A glutamine, its amide able both to give and to accept hydrogen bonds, sits on a strand of the target, a bacterial Lrp/AsnC family transcriptional regulator. Facing it is a 74-residue minibinder of two helices joined by a loop. All structures and binding outcomes here are a model's predictions, not laboratory measurements.

Target: METREKILQLLEENARLSIDELAVMTGLDAGTVARTVAQLEADNVILGYSAAVNWEKTSLDPVTALIEVRVTPQRDQGFDHIARRIYRFPQVKSCYLMSGGFDLMVIVEDTSLKAVAQFVSEKIAPLDSVLSTQTHFILKKYKMNGLEFDVRNGDDREAVVL

Starting binder: NAEVQKKIRETKEILRSLARFRKKVLRWLRDQLRSGKRPAALARRRIREAKEFYANERALYKRKLRMYQRLARQ

Modelled complex:
């Protein structure tokens, strides 16, 4: 496995790994790792860093929905043009081109169910390329980006000190 | 014509789906309220907003259905 791919895999699993920790885990000197990470960031291979947050354990508890979007066939630009018009809204957390059933899968997050509904009706549905939308409110999240929402503390019995 | 008849069928299916989705969402939210897994005020607000959302969606697609049925008679 090439060095940069190993660094990427390690950071994807734990973005809080330091340059020194990455160097130990890859067998490289810290200077090489630092330059490699900086180059991956500069080249947009690493798009950014974020925390995975279980909002249900906080006072905010936002509403998340999956929006099925069907669009007209696009002439020159295919789906990229309409996708960009949609994903530029900050409420849109994900936007994917789908292989069938509908065209775009759009994940929206907002402060309330009404805010989500209003966003779809005012910003997505009126777009001239949008034929239809169907909103599916996410009722419970079990796992996201490899992280489980229901963390089982009892499964880590070595961490429990008598 | 055939296109208008297709829109009628699709709109009827959307209306049936909305009824199913409404029932599932409200059952979930009412269970959350009863169990105390979420603050009661939040659960009650979400119940009100869900009812409003599905009522608005139903009204929208019922209007579309009437429009397509009118076009089919022309």
């Amino acid at each position: 496995m090439e060095t940069r791919e190993k660094i990427l895999q390690l950071l994807e699993e734990n973005a809080r790994l330091s340059i020194d920790e990455l160097a130990v885990m890859t067998g490289l000197d810290a200077g090489t790792v630092a330059r490699t990470v900086a180059q991956l960031e500069a080249d947009n291979v690493i798009l950014g860093y974020s925390a995975a947050v279980n909002w249900e354990k906080t006072s905010l508890d936002p509403v998340t929905a999956l929006i099925e979007v069907r669009v007209t066939p696009q002439r020159d630009q295919g789906f990229d043009h309409i996708a960009r018009r949609i994903y530029r809204f900050p409420q849109v957390k994900s936007c994917y081109l789908m292989s069938g059933g509908f065209d775009l899968m759009v994940i929206v997050e907002d402060t309330s169910l009404k805010a989500v509904a209003q966003f779809v009706s005012e910003k997505i549905a009126p777009l001239d390329s949008v034929l239809s939308t169907q909103t599916h409110f996410i009722l419970k999240k079990y796992k996201m980006n490899g992280l489980e929402f229901d963390v089982r503390n009892g499964d880590d019995r070595e961490a429990v000190v008598l | 014509n055939a296109e208008v008849q297709k829109k009628i069928r699709e709109t009827k299916e959307i209306l049936r789906s909305l009824a199913r989705f409404r029932k599932k969402v409200l059952r979930w939210l009412r269970d959350q309220l009863r169990s105390g897994k979420r603050p009661a005020a939040l659960a009650r607000r979400r119940i009100r907003e869900a009812k409003e959302f599905y009522a608005n969606e139903r009204a929208l697609y019922k209007r579309k259905l009437r429009m397509y049925q009118r076009l089919a008679r022309q």

Every substitution is made in the binder, and each trial is compared with the working design, the best so far.

What does Phe21Gln + Trp28Phe + Phe53Tyr do? On the first helix, Phe21 rests against the target's Gln134 and His136, and Trp28 against its Leu139 and Lys140; on the second, Phe53 meets its Ala117, Thr135 and Phe137. Predicted affinity decreases. Gln21 only grazes the strand, Phe28 lacks tryptophan's hydrogen bond to the Leu139 backbone, and Tyr53 loses Thr135. Poorer packing probably contributes.

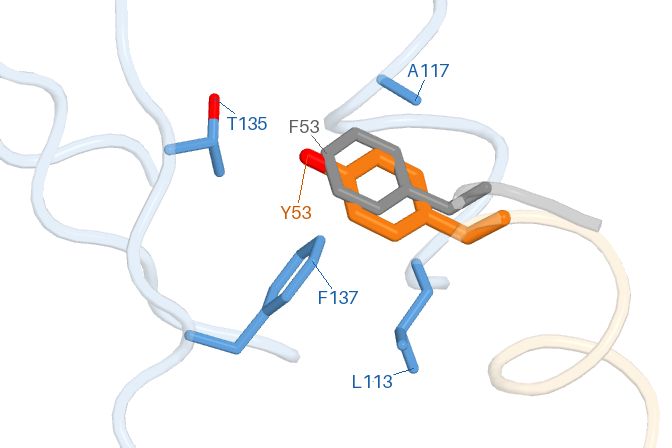
Phe53Tyr near the target's Ala117, Thr135 and Phe137, with the old side chain gray, the new one orange and target residues blue. Throughout, dashed lines are the polar contacts of just the one model drawn; some don't hold up in repeat predictions, and the text doesn't count them.

How does Ser17Gln + Val25Trp + Trp28Leu fare, where Ser17 grazes the target's Gln134 and both Val25 and Trp28 lean on its Leu139? The binder is far less likely to bind, by the model, which cannot place it reliably. Moving the bulky ring along the helix may spoil the fit.

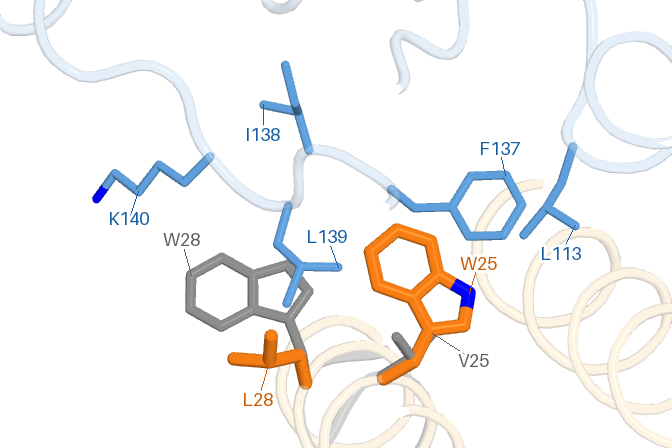
Trp28Leu and Val25Trp, overlaid on the earlier pose, near the target's Phe137, Leu139 and Lys140.

What about Lys6Arg + Ser17Asn + Leu18Asp, first-helix positions whose only contact is Ser17 brushing the target's Gln134? Predicted affinity increases greatly, and this becomes the working design. Asn17 and Asp18 both hydrogen-bond to Gln134, while Arg6 makes no lasting contact. Elsewhere, Glu10, Ile14 and Tyr61 settle against the target's Arg70, Gln134 and Ser132, respectively. Short polar partners for the glutamine plausibly anchor the helix.

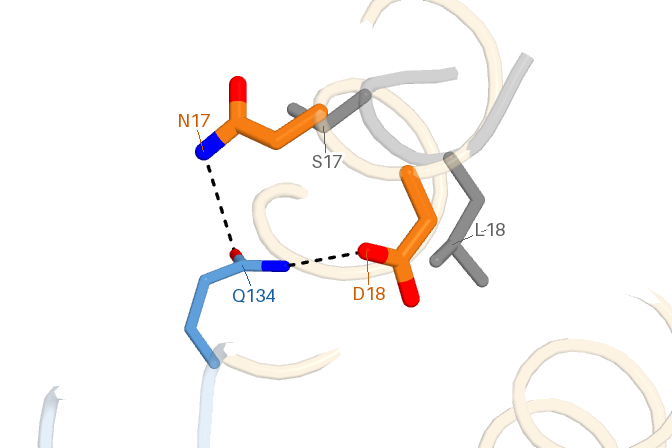
Ser17Asn and Leu18Asp beside the target's Gln134.

What follows from Arg38His + Arg46Tyr + Ala50Phe? Loop residue Arg38 forms salt bridges with the target's Glu56 and Asp61; on the second helix, Arg46 pairs with that aspartate and Ala50 skims the target's Leu113. The modelled interaction gets much weaker, with no dependable pose. Losing positive charge opposite an acidic loop could explain it, as could crowding at position 50.

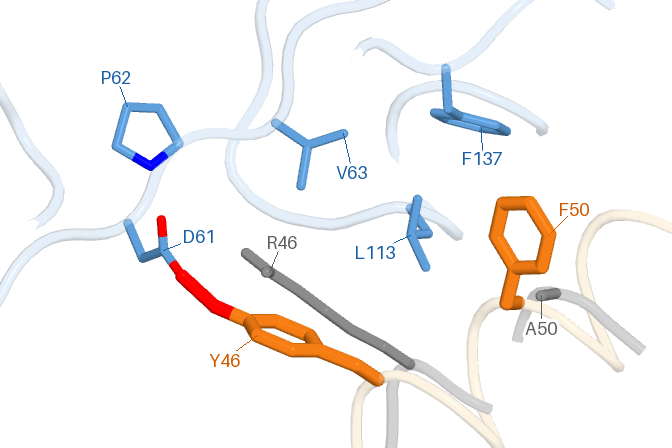
Arg46Tyr and Ala50Phe near the target's Asp61 and Leu113.

How do the amides of Glu10Asn + Asp18Asn + Phe21Asn compare, when Glu10 lies against the target's Arg70 and the other two engage its Gln134? Binding becomes less likely, by the model. Asn10 still meets Arg70, but Asn18 loses the hydrogen bond and Asn21 hardly reaches the strand, probably too small to replace a ring.

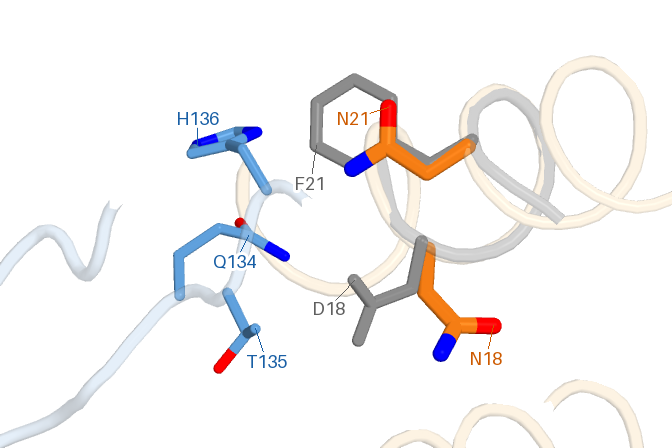
Phe21Asn and Asp18Asn near the target's Gln134 and His136.

Consider Phe21Ile + Leu42Pro + Tyr61Phe. What happens, given that Phe21 covers the target's Gln134 and His136, Leu42 touches its Asp61, and Tyr61 hydrogen-bonds to its Thr133 backbone? Predicted affinity falls sharply, and the pose is uncertain. Proline may distort the second helix, and phenylalanine lacks tyrosine's hydrogen-bonding hydroxyl.

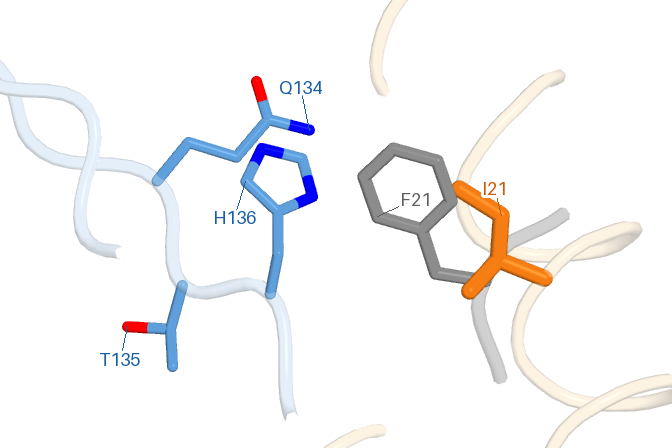
Phe21Ile near the target's Gln134 and His136.

Where does Asn17Asp + Phe21Met + Leu42Ala lead, with Asn17 and Phe21 on the target's Gln134 and Leu42 on its Asp61? The modelled interaction weakens. Met21 keeps the ring's partners, but Asp17 loses the hydrogen bond, Ala42 falls out of contact, and Arg38 leaves the target's Glu56. Unlike asparagine, aspartate cannot donate a side-chain hydrogen bond, which may matter here.

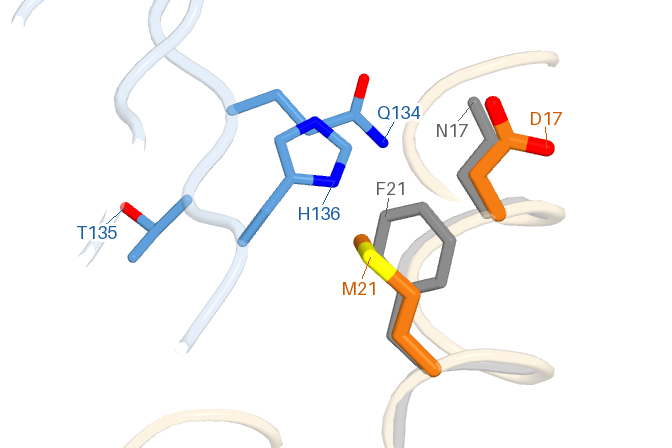
Phe21Met and Asn17Asp near the target's Gln134 and His136.

What is the effect of Glu10Lys + Glu13Lys + Val25Leu? Glu10 touches the target's Arg70, Glu13 salt-bridges to it, and Val25 now only skims its Leu139. Predicted affinity is essentially unchanged, and the working design stays. Lys10 puts like charge beside Arg70, Lys13 disengages, and Leu25 reaches the target's Phe137. The new packing may offset the lost pairing, or that pairing may matter little.

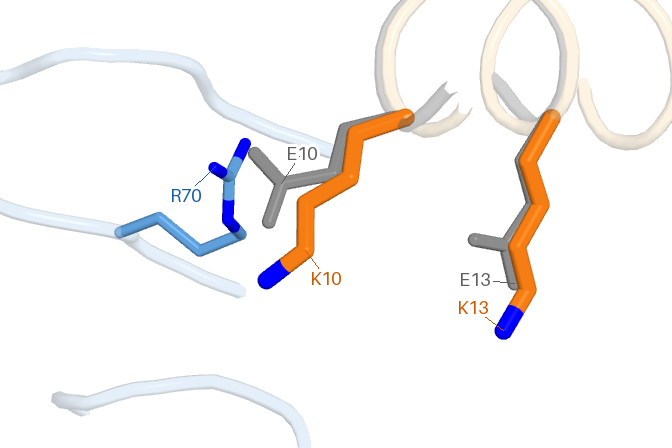
Glu10Lys and Glu13Lys beside the target's Arg70.

And Glu13Arg + Asp18Asn + Tyr61Asp, replacing partners of the target's Arg70, Gln134, and Ser132 and Thr133, respectively? This variant is less likely to bind, by the model. Asn18 keeps the hydrogen bond this time, but Arg13 sits near the like-charged Arg70 and the binder's Asp61 makes no stable contact. Glu49 also loses the target's Lys114. Aspartate is probably too short to replace the tyrosine.

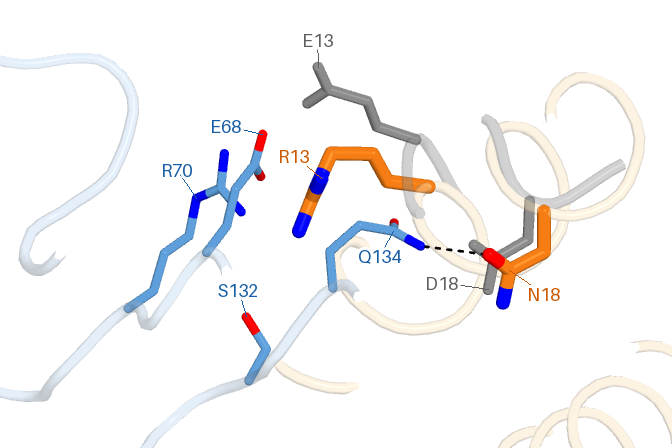
Glu13Arg and Asp18Asn near the target's Arg70 and Gln134.

What comes of Ile14Glu + Arg38Lys + Phe53Asn, where Ile14 rests on the target's Gln134, Arg38 pairs with its acidic loop, and Phe53 meets its Ala117 and Phe137? The modelled interaction is far weaker, leaving no trustworthy pose. Lysine preserves the charge, so suspicion falls on the lost hydrophobic packing, though arginine's shape may also count.

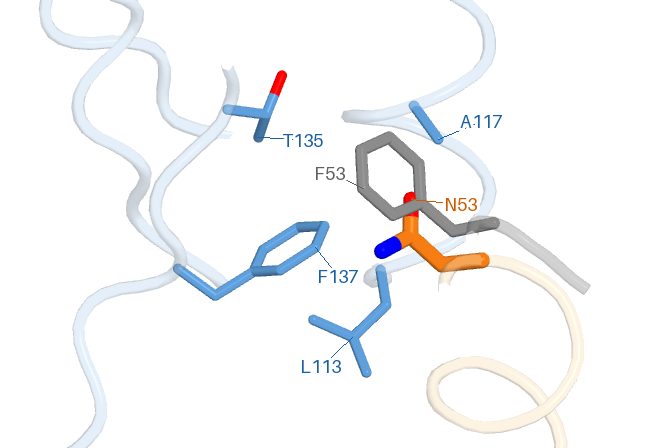
Phe53Asn near the target's Ala117, Thr135 and Phe137.

How does the model receive Lys7Asn + Glu10Asp + Glu13Arg, with Lys7 brushing the target's Leu131 and both glutamates at its Arg70? Predicted affinity increases, and these substitutions join the working design. Asp10 salt-bridges to Arg70 and hydrogen-bonds to the target's Ser132, while Asn7 and Arg13 make only glancing contacts. The shorter acid seems well placed, taking over the pairing from position 13, though no trial isolates it.

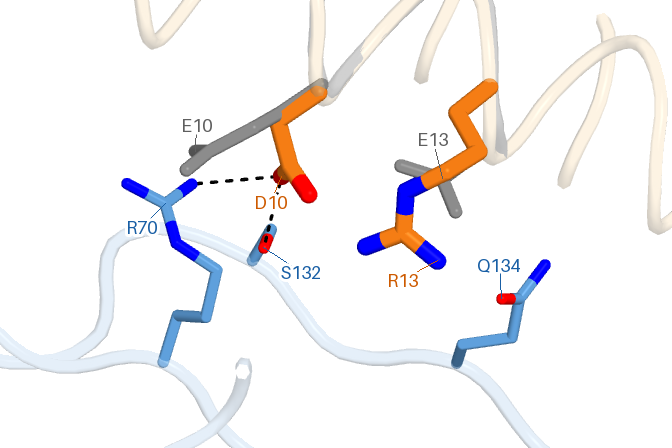
Glu10Asp and Glu13Arg near the target's Arg70, Ser132 and Gln134.

What does the second helix make of Arg46Lys + Phe53Lys + Glu57Asp? Arg46 holds the target's Asp61, Phe53 sits against its Ala117 and Phe137, and Glu57 grazes its Thr133. Binding is much less likely, by the model, and no clear pose emerges. A charge in that largely hydrophobic patch is a plausible cause.

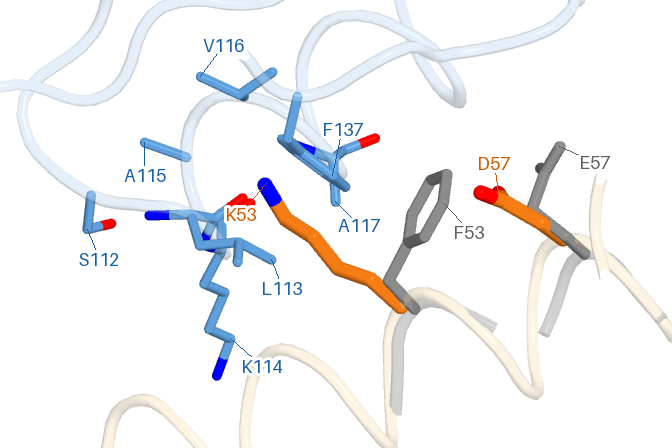
Phe53Lys and Glu57Asp, overlaid on the earlier pose, near the target's Leu113, Ala117 and Phe137.

What if the change is Ile14Lys + Arg46Glu + Glu57Lys, at residues touching the target's Gln134, Asp61 and Thr133, respectively? Predicted affinity drops steeply. Lys14 keeps Gln134 and adds a hydrogen bond to the target's Ser132, but Glu46 loses the aspartate, as does Leu42, and Arg38 loses its salt bridge to the target's Glu56. The acidic loop probably repels the reversed charge.

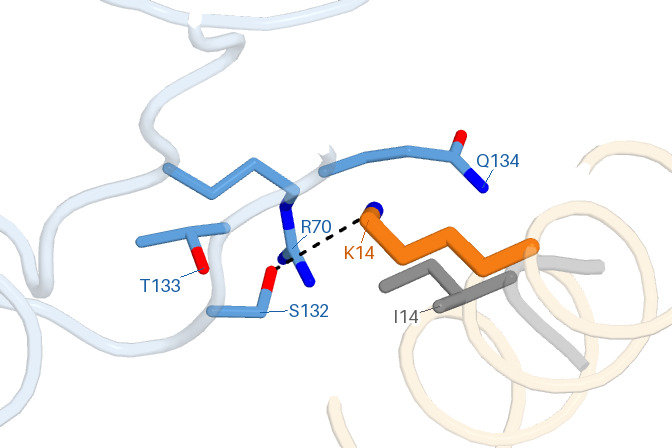
Ile14Lys near the target's Ser132 and Gln134.

How does Val25Thr + Trp28Lys + Lys64Arg turn out? Val25 skims the target's Leu139, Trp28 covers its Leu139 and Lys140, and Lys64 hydrogen-bonds to its Leu131 backbone. The modelled interaction gets much weaker. Thr25 and Arg64 behave like their predecessors, but Lys28 loses Lys140. Other residues gather at Leu139 while Ile14 leaves the target's Gln134, suggesting that the helix shifts without its ring.

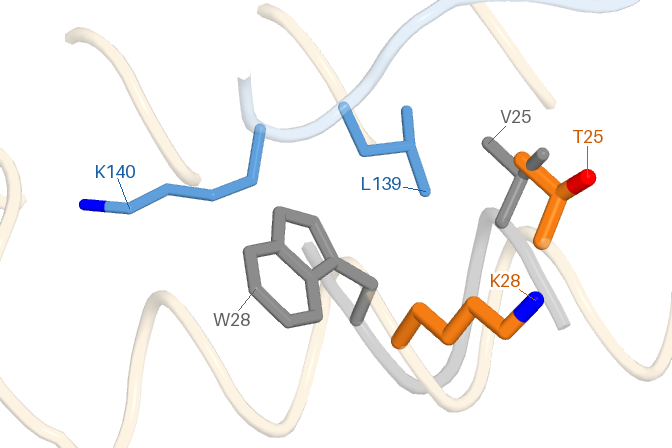
Trp28Lys and Val25Thr near the target's Leu139 and Lys140.

What results from Asp10Glu + Ile14Arg + Arg38Met, replacing partners of the target's Arg70 and Ser132, its Gln134, and its acidic loop? By the model, binding becomes far less likely. Glu10 and Met38 make no lasting contact. Arg14 hydrogen-bonds to the target's Thr133 backbone, but Asn17 and Phe21 come off Gln134. One new bond apparently cannot repay losses at both ends of the site.

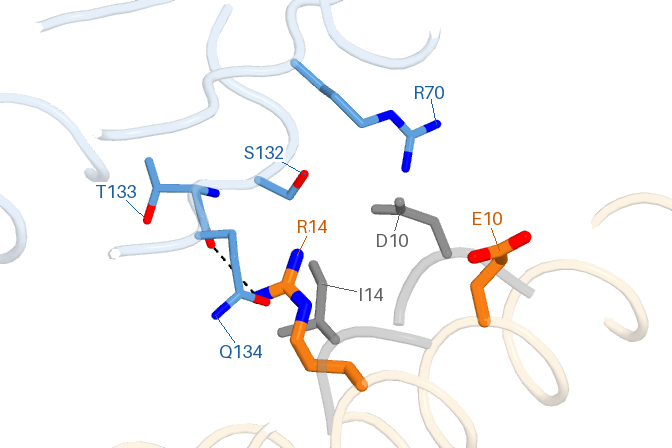
Ile14Arg and Asp10Glu near the target's Arg70, Thr133 and Gln134.

What does Asp18Glu + Ala50Ile + Glu57Leu bring, when Asp18 hydrogen-bonds to the target's Gln134, and Ala50 and Glu57 lightly touch its Leu113 and Thr133? Predicted affinity decreases greatly, without a reliable pose. A longer acid may overshoot the glutamine, and position 50 may again lack room.

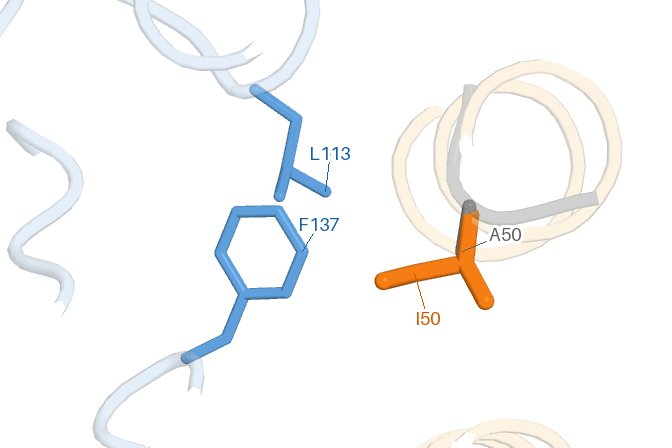
Ala50Ile near the target's Leu113 and Phe137.

How about Arg13Leu + Phe21Met + Val25Leu, where Arg13 brushes the target's Gln134, Phe21 covers its Gln134 and His136, and Val25 skims its Leu139? The modelled interaction gets weaker. Leu13 remains marginal, Met21 keeps both partners, and Leu25 reaches the target's Phe137, though Asn17 packs less well. These contacts do not clearly explain the decline.

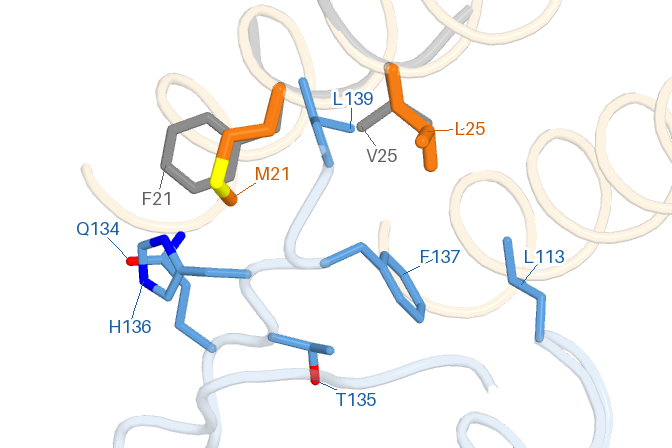
Phe21Met and Val25Leu near the target's Gln134, His136 and Phe137.

What happens with Ile14Gln + Asp18Ala + Trp28Phe, given Ile14 and Asp18 on the target's Gln134 and Trp28 on its Leu139 and Lys140? The variant is far less likely to bind, by the model. Phe28 keeps its packing and Gln14 bonds to the target's Thr133 backbone, but neither Ala18 nor Asn17 hydrogen-bonds to Gln134. The polar grip on the glutamine seems to unravel.

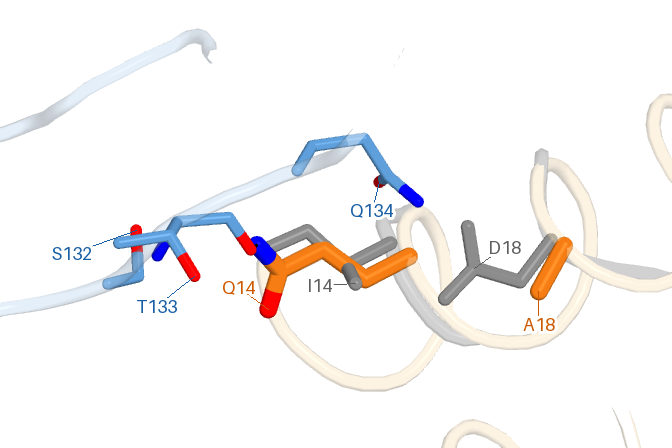
Ile14Gln and Asp18Ala near the target's Thr133 and Gln134.

What is the outcome of Phe21Pro + Leu42Phe + Glu49Leu? Phe21 lies on the target's strand, Leu42 touches its Asp61, and Glu49 hydrogen-bonds to the backbone of its Leu113 and Lys114. Predicted affinity falls a long way, and the model finds no convincing pose. Proline may kink the first helix, and leucine cannot cap the target's helix as glutamate appears to.

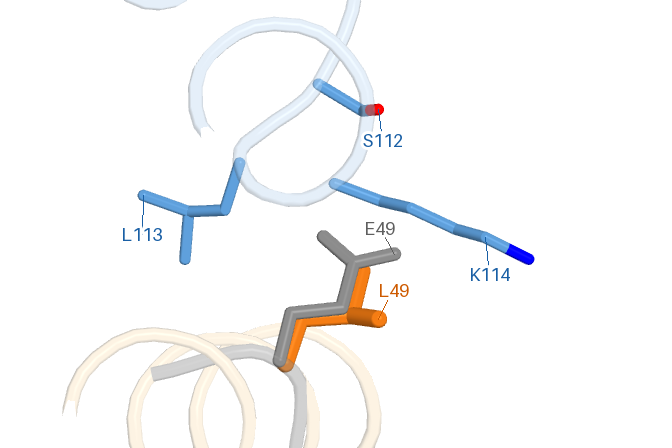
Glu49Leu near the target's Leu113 and Lys114.

The best design overall carries Lys6Arg + Lys7Asn + Glu10Asp + Glu13Arg + Ser17Asn + Leu18Asp. By the model, it is far more likely to bind than the start, and its interface is confidently placed.

Final binder: NAEVQRNIRDTKRILRNDARFRKKVLRWLRDQLRSGKRPAALARRRIREAKEFYANERALYKRKLRMYQRLARQ

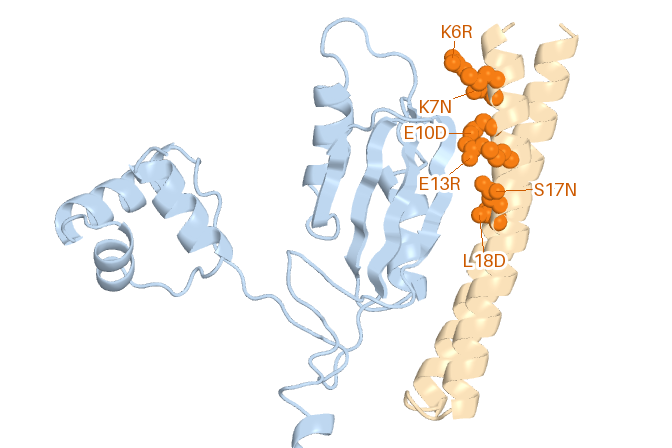
The final complex, target pale blue and binder pale orange, with side chains that differ from the start as orange spheres.

With substitutions always grouped, single-position lessons remain inferences. The predictions favor surrounding the target's Gln134 with short polar side chains, Asn17 and Asp18, flanked by hydrophobic Ile14 and Phe21. They favor a short acid at binder position 10 for the target's Arg70 and Ser132, and arginines at 38 and 46 for its acidic loop, with Leu42 alongside. Rings suit positions 28 and 53, against the target's Leu139 and Phe137, respectively, while Glu49, Tyr61 and Lys64 supply hydrogen bonds to the target's backbone. The predictions disfavor prolines in the helices, bulk at 50, polar replacements for the hydrophobic contacts, and removing or reversing the positive charge facing the target's Asp61.